The target is a Nif11 domain-containing protein from an unclassified Planctomycetota bacterium.

Target sequence: MTPPDSSKTPKKTLKPRVSKPDEMSGDLIEFINAIDEFKRRNMVAHLTLERVIDVVHELGYVCPLGKADADEIAYISDAVDEYKRSHQRLFPNWSEVFEVLREIGYERDGDE

Starting nanobody, numbered sequentially along the chain: EVQLVESGGGLVQAGGSLRLSCVASGITISSKPMAWYRQPPGNERDWVATILSGSTYYADSVKGRFTVSRDNAKNTLYLQMNSLEPEDTATYYCWDFRNKIWGQGTLVTVSS

Predicted starting complex, target first:
């Protein structure tokens, strides 16, 4: 009595399917909206990396390095700088920044 | 098939050194975020070190004693462990943030 497949839920929905220009993931939409709300709330046009970190924490994302706050700014900064160099991008857009965060291990409950 | 295989563990006296290796197959680890974790006997896995492209990050308990590095030509991640203490006794695992896979682990035992 071993029905194998009823309990298996494929959790790998990380396939890159954001190739369609008019479709963004719900998580990405939520991130962009949170960034825009932060800018309006604080009357600023630009965010420092420290403030971006505040936004992702408000959304529930957790740094994979644990509780090392000082290292977190450097961690994200180095990853973004690597992205800039490898893609020849001076100013990554928020979609690119979000992808970098996910690539270096930022996740929250409900993520794979 | 994606696989991570750790090696280099063993028994060492306090104050000694070991170098762990993690050989990757089925993926290329160059420029990818990779990490070392360890699981002390009877405890949960703890983060030890992370390497991005060239930047490295360390848990406070190992800072100054451990060095993470990688050899892209051999597709291998290393952990150099110096000034070992009995509290470093653990099974050490390498971790691939992107594919979310662990190796089988290599046991390090540090005797007093």
């Amino acid at each position: 009595m071993t029905p194998p497949d009823s309990s298996k839920t494929p959790k790998k929905t990380l396939k890159p399917r954001v190739s369609k220009p008019d479709e963004m993931s719900g998580d990405l939409i939520e991130f962009i909206n949170a960034i825009d709300e932060f800018k309006r709330r604080n009357m600023v046009a630009h965010l420092t990396l420290e403030r971006v970190i505040d936004v992702v924490h408000e959304l529930g994302y957790v740094c994979p390095l644990g509780k090392a706050d000082a290292d977190e700014i450097a961690y994200i900064s180095d990853a973004v700088d690597e992205y800039k160099r490898s893609h020849q991008r001076l100013f990554p857009n928020w979609s690119e920044v979000f992808e970098v965060l996910r690539e270096i291990g930022y996740e929250r409950d409900g993520d794979e | 098939e994606v696989q991570l295989v750790e090696s280099g563990g063993g028994l060492v006296q306090a104050g000694g050194s070991l170098r762990l290796s993690c050989v990757a197959s089925g993926i290329t680890i160059s420029s990818k975020p990779m990490a070392w974790y360890r699981q002390p006997p009877g405890n949960e896995r703890d983060w030890v070190a992370t390497i991005l492209s060239g930047s490295t990050y360390y848990a406070d308990s190992v800072k100054g004693r451990f060095t993470v590095s990688r050899d892209n030509a051999k597709n291998t991640l290393y952990l150099q462990m110096n000034s070992l203490e009995p509290e470093d006794t653990a099974t050490y695992y390498c971790w691939d943030f992107r594919n979310k896979i662990w190796g089988q682990g290599t046991l390090v035992t540090v005797s007093s």

All structures and binding effects here are computed predictions, not measurements.

Start with Y57A and F97L. In the binder's CDR2, Y57 lies against target L65, A74 and Y75 and hydrogen-bonds to D78 and the A74 backbone, while F97 in CDR3 rests on target G105. Predicted binding is greatly diminished, and no reliable pose emerges. Alanine has neither the ring nor the hydroxyl, which probably costs a lot, though F97L may contribute. The starting design remains the parent.

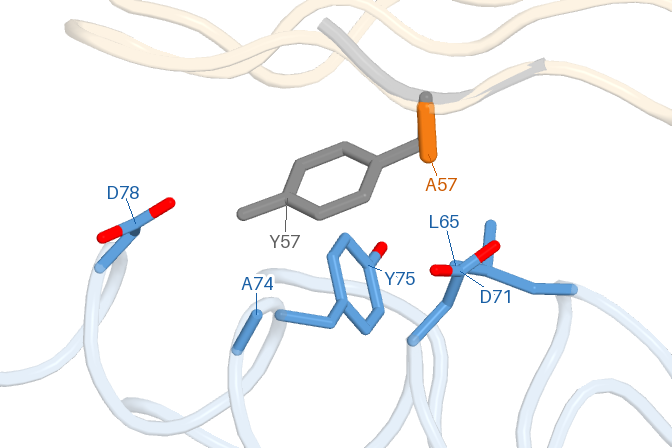
Y57A laid onto the parent's pose near target L65, Y75 and D78, with the old side chain gray, the new one orange and target residues blue. Dashes in these pictures mark polar contacts in a single prediction; the description keeps to bonds found in a majority of the models.

Next are Y58F and K100I. The binder's Y58 has no consistent target contact, while K100 forms a salt bridge with target E107. With these mutations, the binder's predicted hold loosens, and its placement is uncertain. Isoleucine cannot pair with a carboxylate, which is the simplest explanation, but Y58F cannot be excluded.

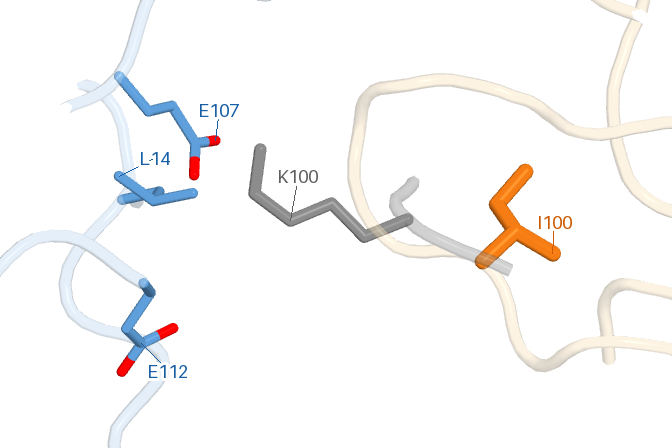
K100I laid onto the parent's pose near target L14, E107 and E112.

S55P comes with Y57S, changing two binder residues that hydrogen-bond to target D78. The consequence for modelled complex formation is a large loss, with no dependable pose. Proline has no hydroxyl or backbone NH to donate, and serine cannot cover target L65 and Y75 as a ring does, so either could be responsible.

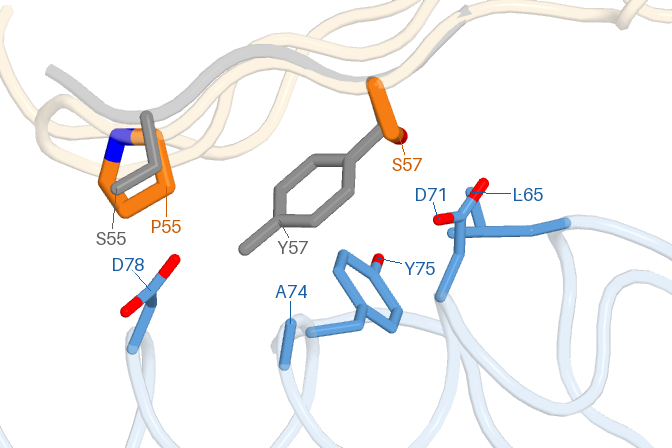
Y57S and S55P laid onto the parent's pose near target L65, Y75 and D78.

Now take P33R and F97Y. P33, in CDR1, only grazes target E103 and I104, and F97 meets target G105. After these mutations, predicted affinity is much lower, and the binder cannot be placed reliably. A long, charged arginine may not fit where the compact proline sits, though this pair alone cannot separate the two effects.

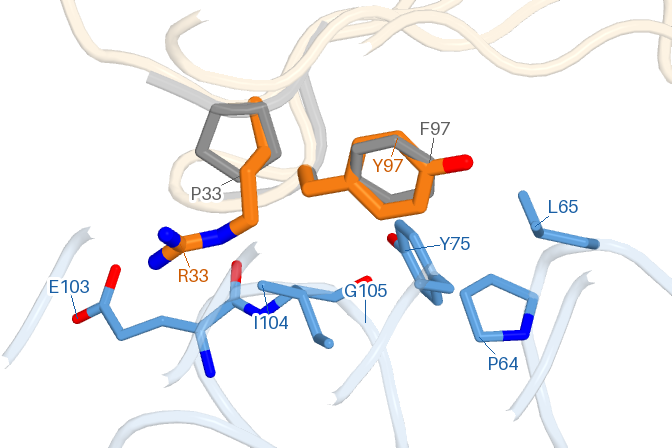
F97Y and P33R laid onto the parent's pose near target P64, E103, I104 and G105.

Were the binder to take on F97Y with K100R, changing the ring by target G105 and the charge paired with target E107, the expected result would be an improvement in binding. The pose shifts, Y97 reaches target P64 and I104 as well as G105, and R100 keeps the salt bridge. Binder Y57 adds packing against target D78, while binder K63 loses its bridge to target D71.

The broader aromatic contact plausibly helps, though arginine may share the credit. Since tyrosine fits here, P33R looks the likelier cause of the previous loss. This variant becomes the parent.

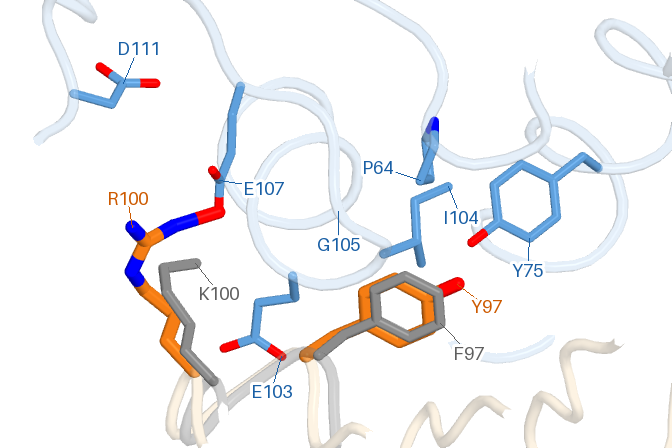
F97Y and K100R with target P64, I104, G105 and E107.

Consider P33A and Y57W. In this parent, P33 touches target I104, and Y57 contacts target L65, Y75 and D78, hydrogen-bonding to D78 and the A74 backbone. Predicted binding is enhanced. In a shifted pose, A33 still meets I104, and W57 spreads across target L65, D71, A74 and Y75. Binder S31 gains contact with target E82, and R100 lies closer against target E107.

The larger indole may cover enough surface to offset the tyrosine's lost hydrogen bonds, although its effect is not separated from alanine's. Both mutations are carried forward.

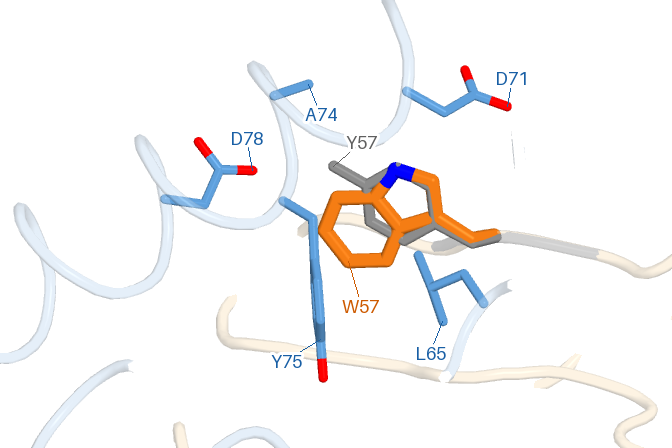
Y57W near target L65, D71, A74 and Y75, with the old binder laid onto the new pose.

Y58R and Y97V alter a residue with a backbone hydrogen bond to target K67 and the ring covering target P64, I104 and G105. The modelled grip loosens. The pose shifts, V97 retains only I104, and R58 has no lasting contact. Binder W47 also loses target K67, and R100 packs less against target E107. Valine is probably too small for this patch, and arginine may be unwelcome near a lysine.

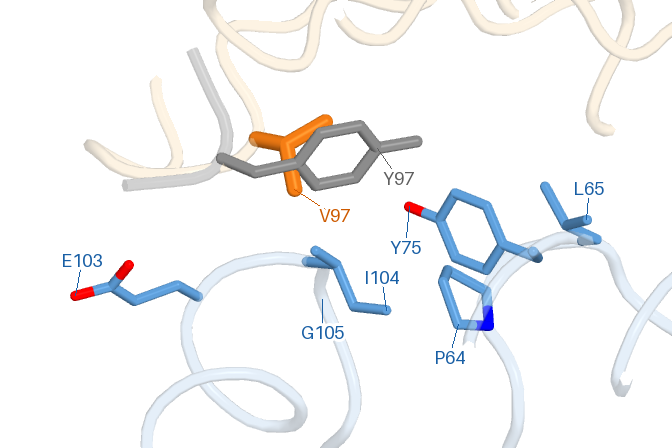
Y97V with target P64, I104 and G105.

Next come L52I and N99M. L52 nestles against target Y75, D78 and A79, while N99 just brushes target P16. The predicted effect on the complex is a large loss, leaving no trustworthy pose. Isoleucine is similarly hydrophobic but branches closer to the backbone, so it may fit this helix face poorly. Methionine's part is unknown.

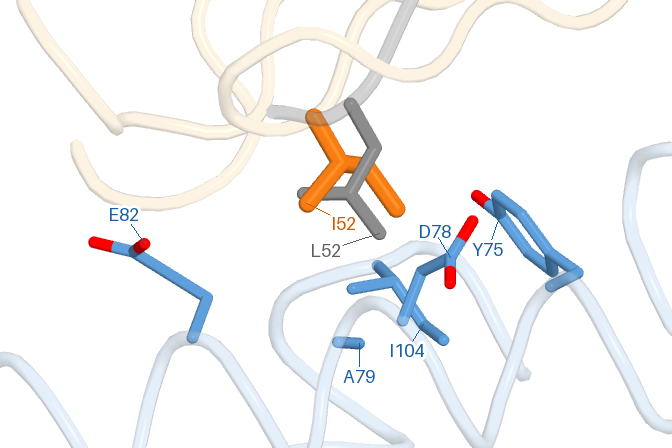
L52I with target Y75, D78, A79 and I104.

G54V is paired with R98V. G54 has no regular target contact, whereas R98 lies against target E103 and forms a salt bridge with it. After these mutations, computed affinity is higher. V98 still touches E103, without the bridge. Binder V54 and S53 gain backbone hydrogen bonds with target E82, L52 reaches target I104, and S55 sits against target D78. Contacts lost are binder S31 with target E82, T50 with target L65 and W57 with target D71.

Valine restricts the backbone more than glycine and may settle CDR2 against the helix, though neither mutation is tested alone. The E103 bridge appears dispensable here. This is the new parent.

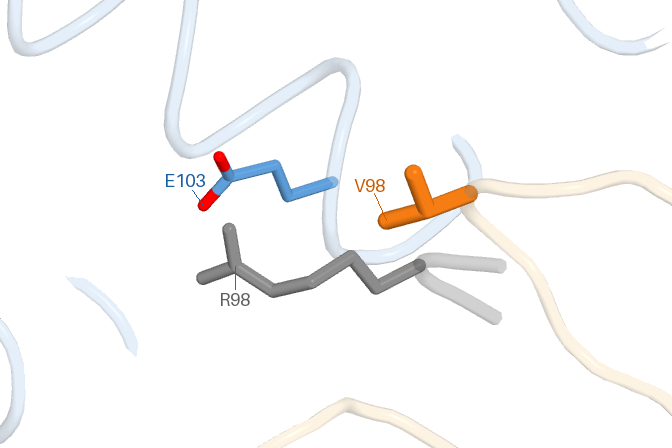
R98V beside target E103.

Suppose the binder takes on W57Y and R100K. W57 covers target L65, A74 and Y75 and in this parent hydrogen-bonds to D78, while R100 touches target R17 and E112 and bridges to E107. The expected result is a large loss of binding. The binder adopts a different pose, with Y57 on target P21 and K100 making no stable contact. Both residues served in the starting design, so the preference for the larger side chains may depend on the other accumulated mutations.

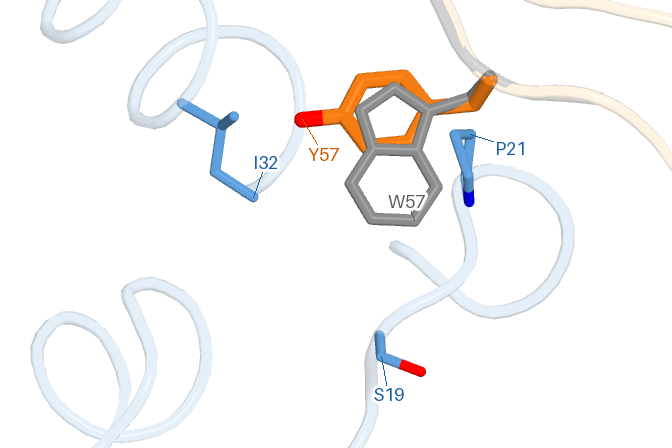
W57Y near target S19, P21 and I32, with the old binder laid onto the new pose.

Now look at N99L and R100E. N99 skims target L14, and R100 is the partner of target E107. Predicted binding is sharply diminished, with no credible pose. Reversing the charge puts a carboxylate near target E107 and E112, so repulsion is a likely cause, whatever leucine adds.

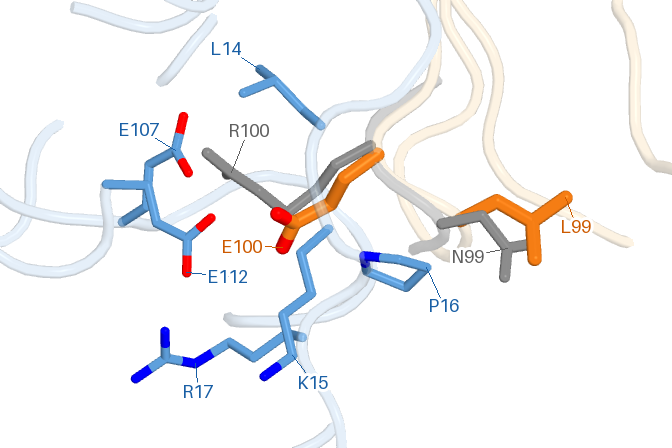
R100E and N99L laid onto the parent's pose near target L14, R17, E107 and E112.

With Y58F and Y97R, which replace a residue grazing target K67 and the ring on target P64, I104 and G105, the predicted hold loosens greatly. No pose is well supported. A flexible, charged arginine is probably a poor substitute for a ring on this largely nonpolar patch, though Y58F again confounds the comparison.

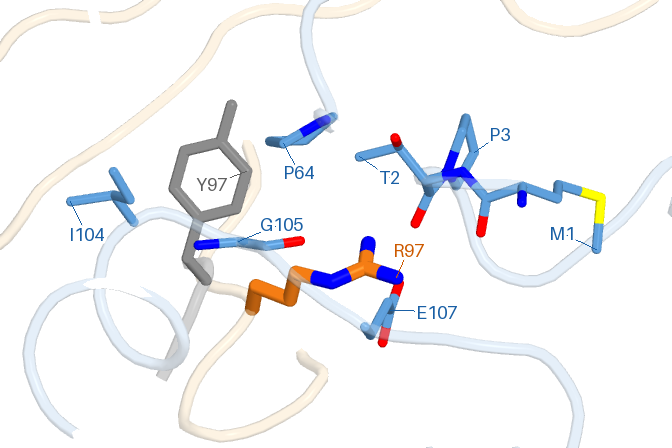
Y97R laid onto the parent's pose near target P64, I104 and G105.

A33L comes with I101R. A33 sits against target I104, and I101 is at the fringe of target K12. The modelled consequence is a large loss, and the binder's position is unresolved. Leucine may crowd I104, consistent with the suspicion about arginine at binder position 33, while R101 brings positive charge toward a lysine.

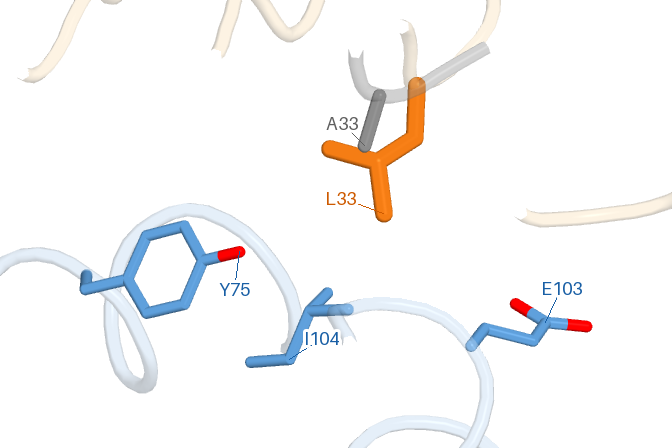
A33L with target Y75, E103 and I104.

A33G and Y58F remove the methyl that meets target I104 and the hydroxyl of the residue brushing target K67. Predicted affinity is much lower. In a different pose, G33 only grazes target N33, and F58 has no persistent contact. Glycine may sacrifice packing and loosen CDR1. However, every variant carrying Y58F so far has lost ground, so that mutation may matter despite the position's sparse contacts.

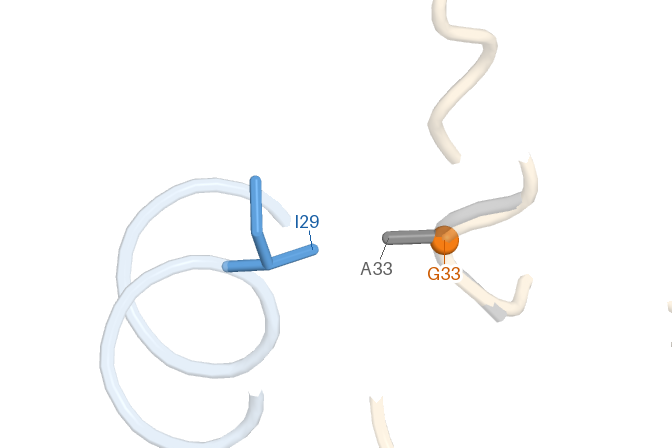
A33G near target I29, with the old binder laid onto the new pose.

S53D and Y58V change the serine that touches target E82 and shares a backbone hydrogen bond with it, along with the tyrosine near target K67. The expected result is a large loss of binding, and no convincing pose is found. Aspartate beside glutamate probably repels, although losing the ring at 58 could also hurt.

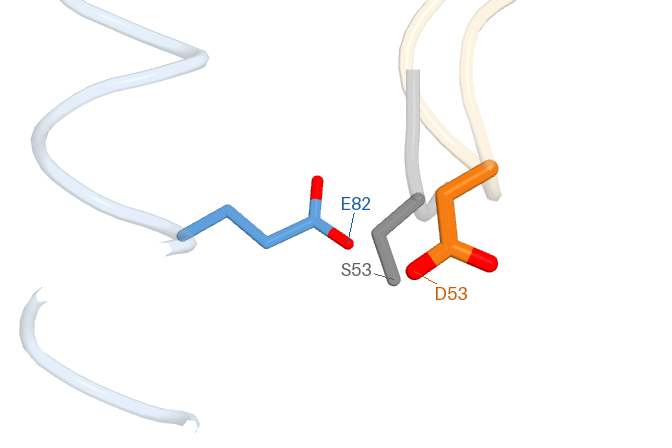
S53D beside target E82.

Take T50N and N99D. T50 lightly contacts target L65 and Y75, and N99 does the same with target L14. Predicted binding is strongly diminished. The pose shifts, N50 hydrogen-bonds to target Y75, D99 has no firm contact, and binder Y93 meets target P4. Meanwhile, binder S55 loses its hydrogen bond to target D78, and binder W47 and D60 lose their packing and salt bridge with target K67. The new bond seems a poor trade for that disruption.

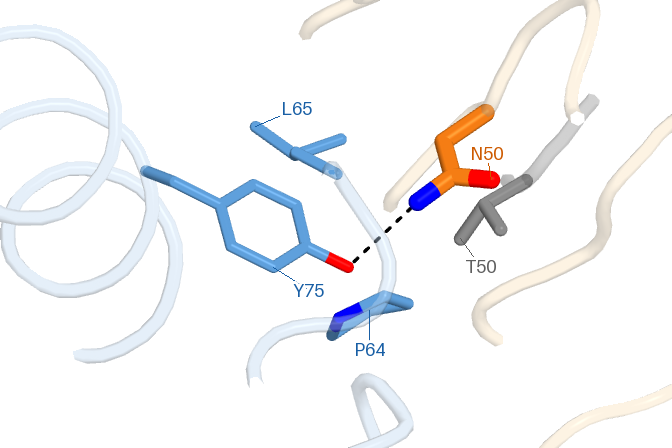
T50N with target P64, L65 and Y75.

Y97H and I101M replace the ring on target P64, I104 and G105 and the residue skimming target K12. The computed hold loosens greatly. H97 keeps I104 and G105 but loses P64, and binder S55 loses its hydrogen bond to target D78. New contacts, from binder M101, E44 and R100 to target T13, M1 and L14 respectively, apparently do not compensate. The smaller, more polar ring may cover the patch less well, though the contacts do not fully explain so large a drop.

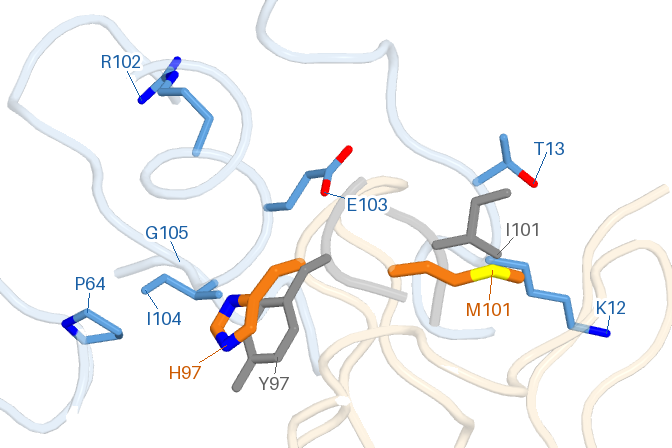
Y97H and I101M with target K12, T13, P64, I104 and G105.

S55D is paired with I101V. S55 touches and hydrogen-bonds to target D78 and has a backbone hydrogen bond with target E82, while I101 is marginal at target K12. The predicted consequence is a large loss, with no reliable pose. Trading a hydroxyl for a negative charge beside two acids is the likelier cause, though valine is not cleared.

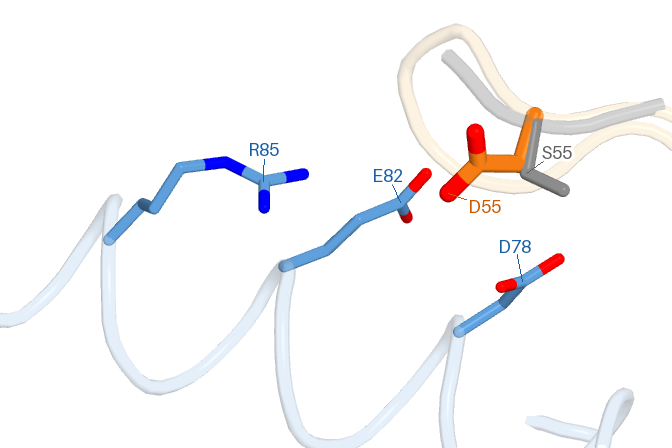
S55D laid onto the parent's pose near target D78, E82 and R85.

The best design overall carries P33A, G54V, Y57W, F97Y, R98V and K100R. It is predicted to bind far better than the starting nanobody, and its interface is modelled with confidence.

Final sequence: EVQLVESGGGLVQAGGSLRLSCVASGITISSKAMAWYRQPPGNERDWVATILSVSTWYADSVKGRFTVSRDNAKNTLYLQMNSLEPEDTATYYCWDYVNRIWGQGTLVTVSS

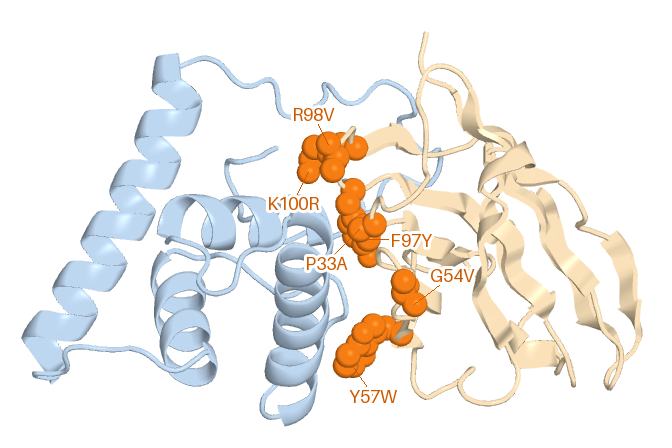
The whole final complex, with the target pale blue, the binder pale orange and side chains that differ from the start as orange spheres.

For this target, the predictions favor a CDR2 that fits the helix running from A74 to E82. That means a large aromatic at binder position 57, preferably tryptophan, over target L65, A74 and Y75, and leucine at 52 against target Y75, A79 and I104. Neutral serines at 53 and 55, with valine between them, suit hydrogen bonding to target D78 and E82.

On the neighboring patch, they favor tyrosine at binder position 97 across target P64, I104 and G105, alanine at 33 against target I104, and a positive residue at 100, preferably arginine, facing target E107. Valine suffices at 98. In the binder's framework, W47 contacts target L65 and K67, D60 pairs with target K67, and W102 meets target P10.

The predictions argue against acids at binder positions 53, 55 and 100, small side chains at 57, smaller or charged replacements at 97, and either bulk or glycine at 33. They also give no reason to change T50, Y58, N99 or I101, light as their contacts are. Because the mutations all come in pairs, each single-position preference remains an inference.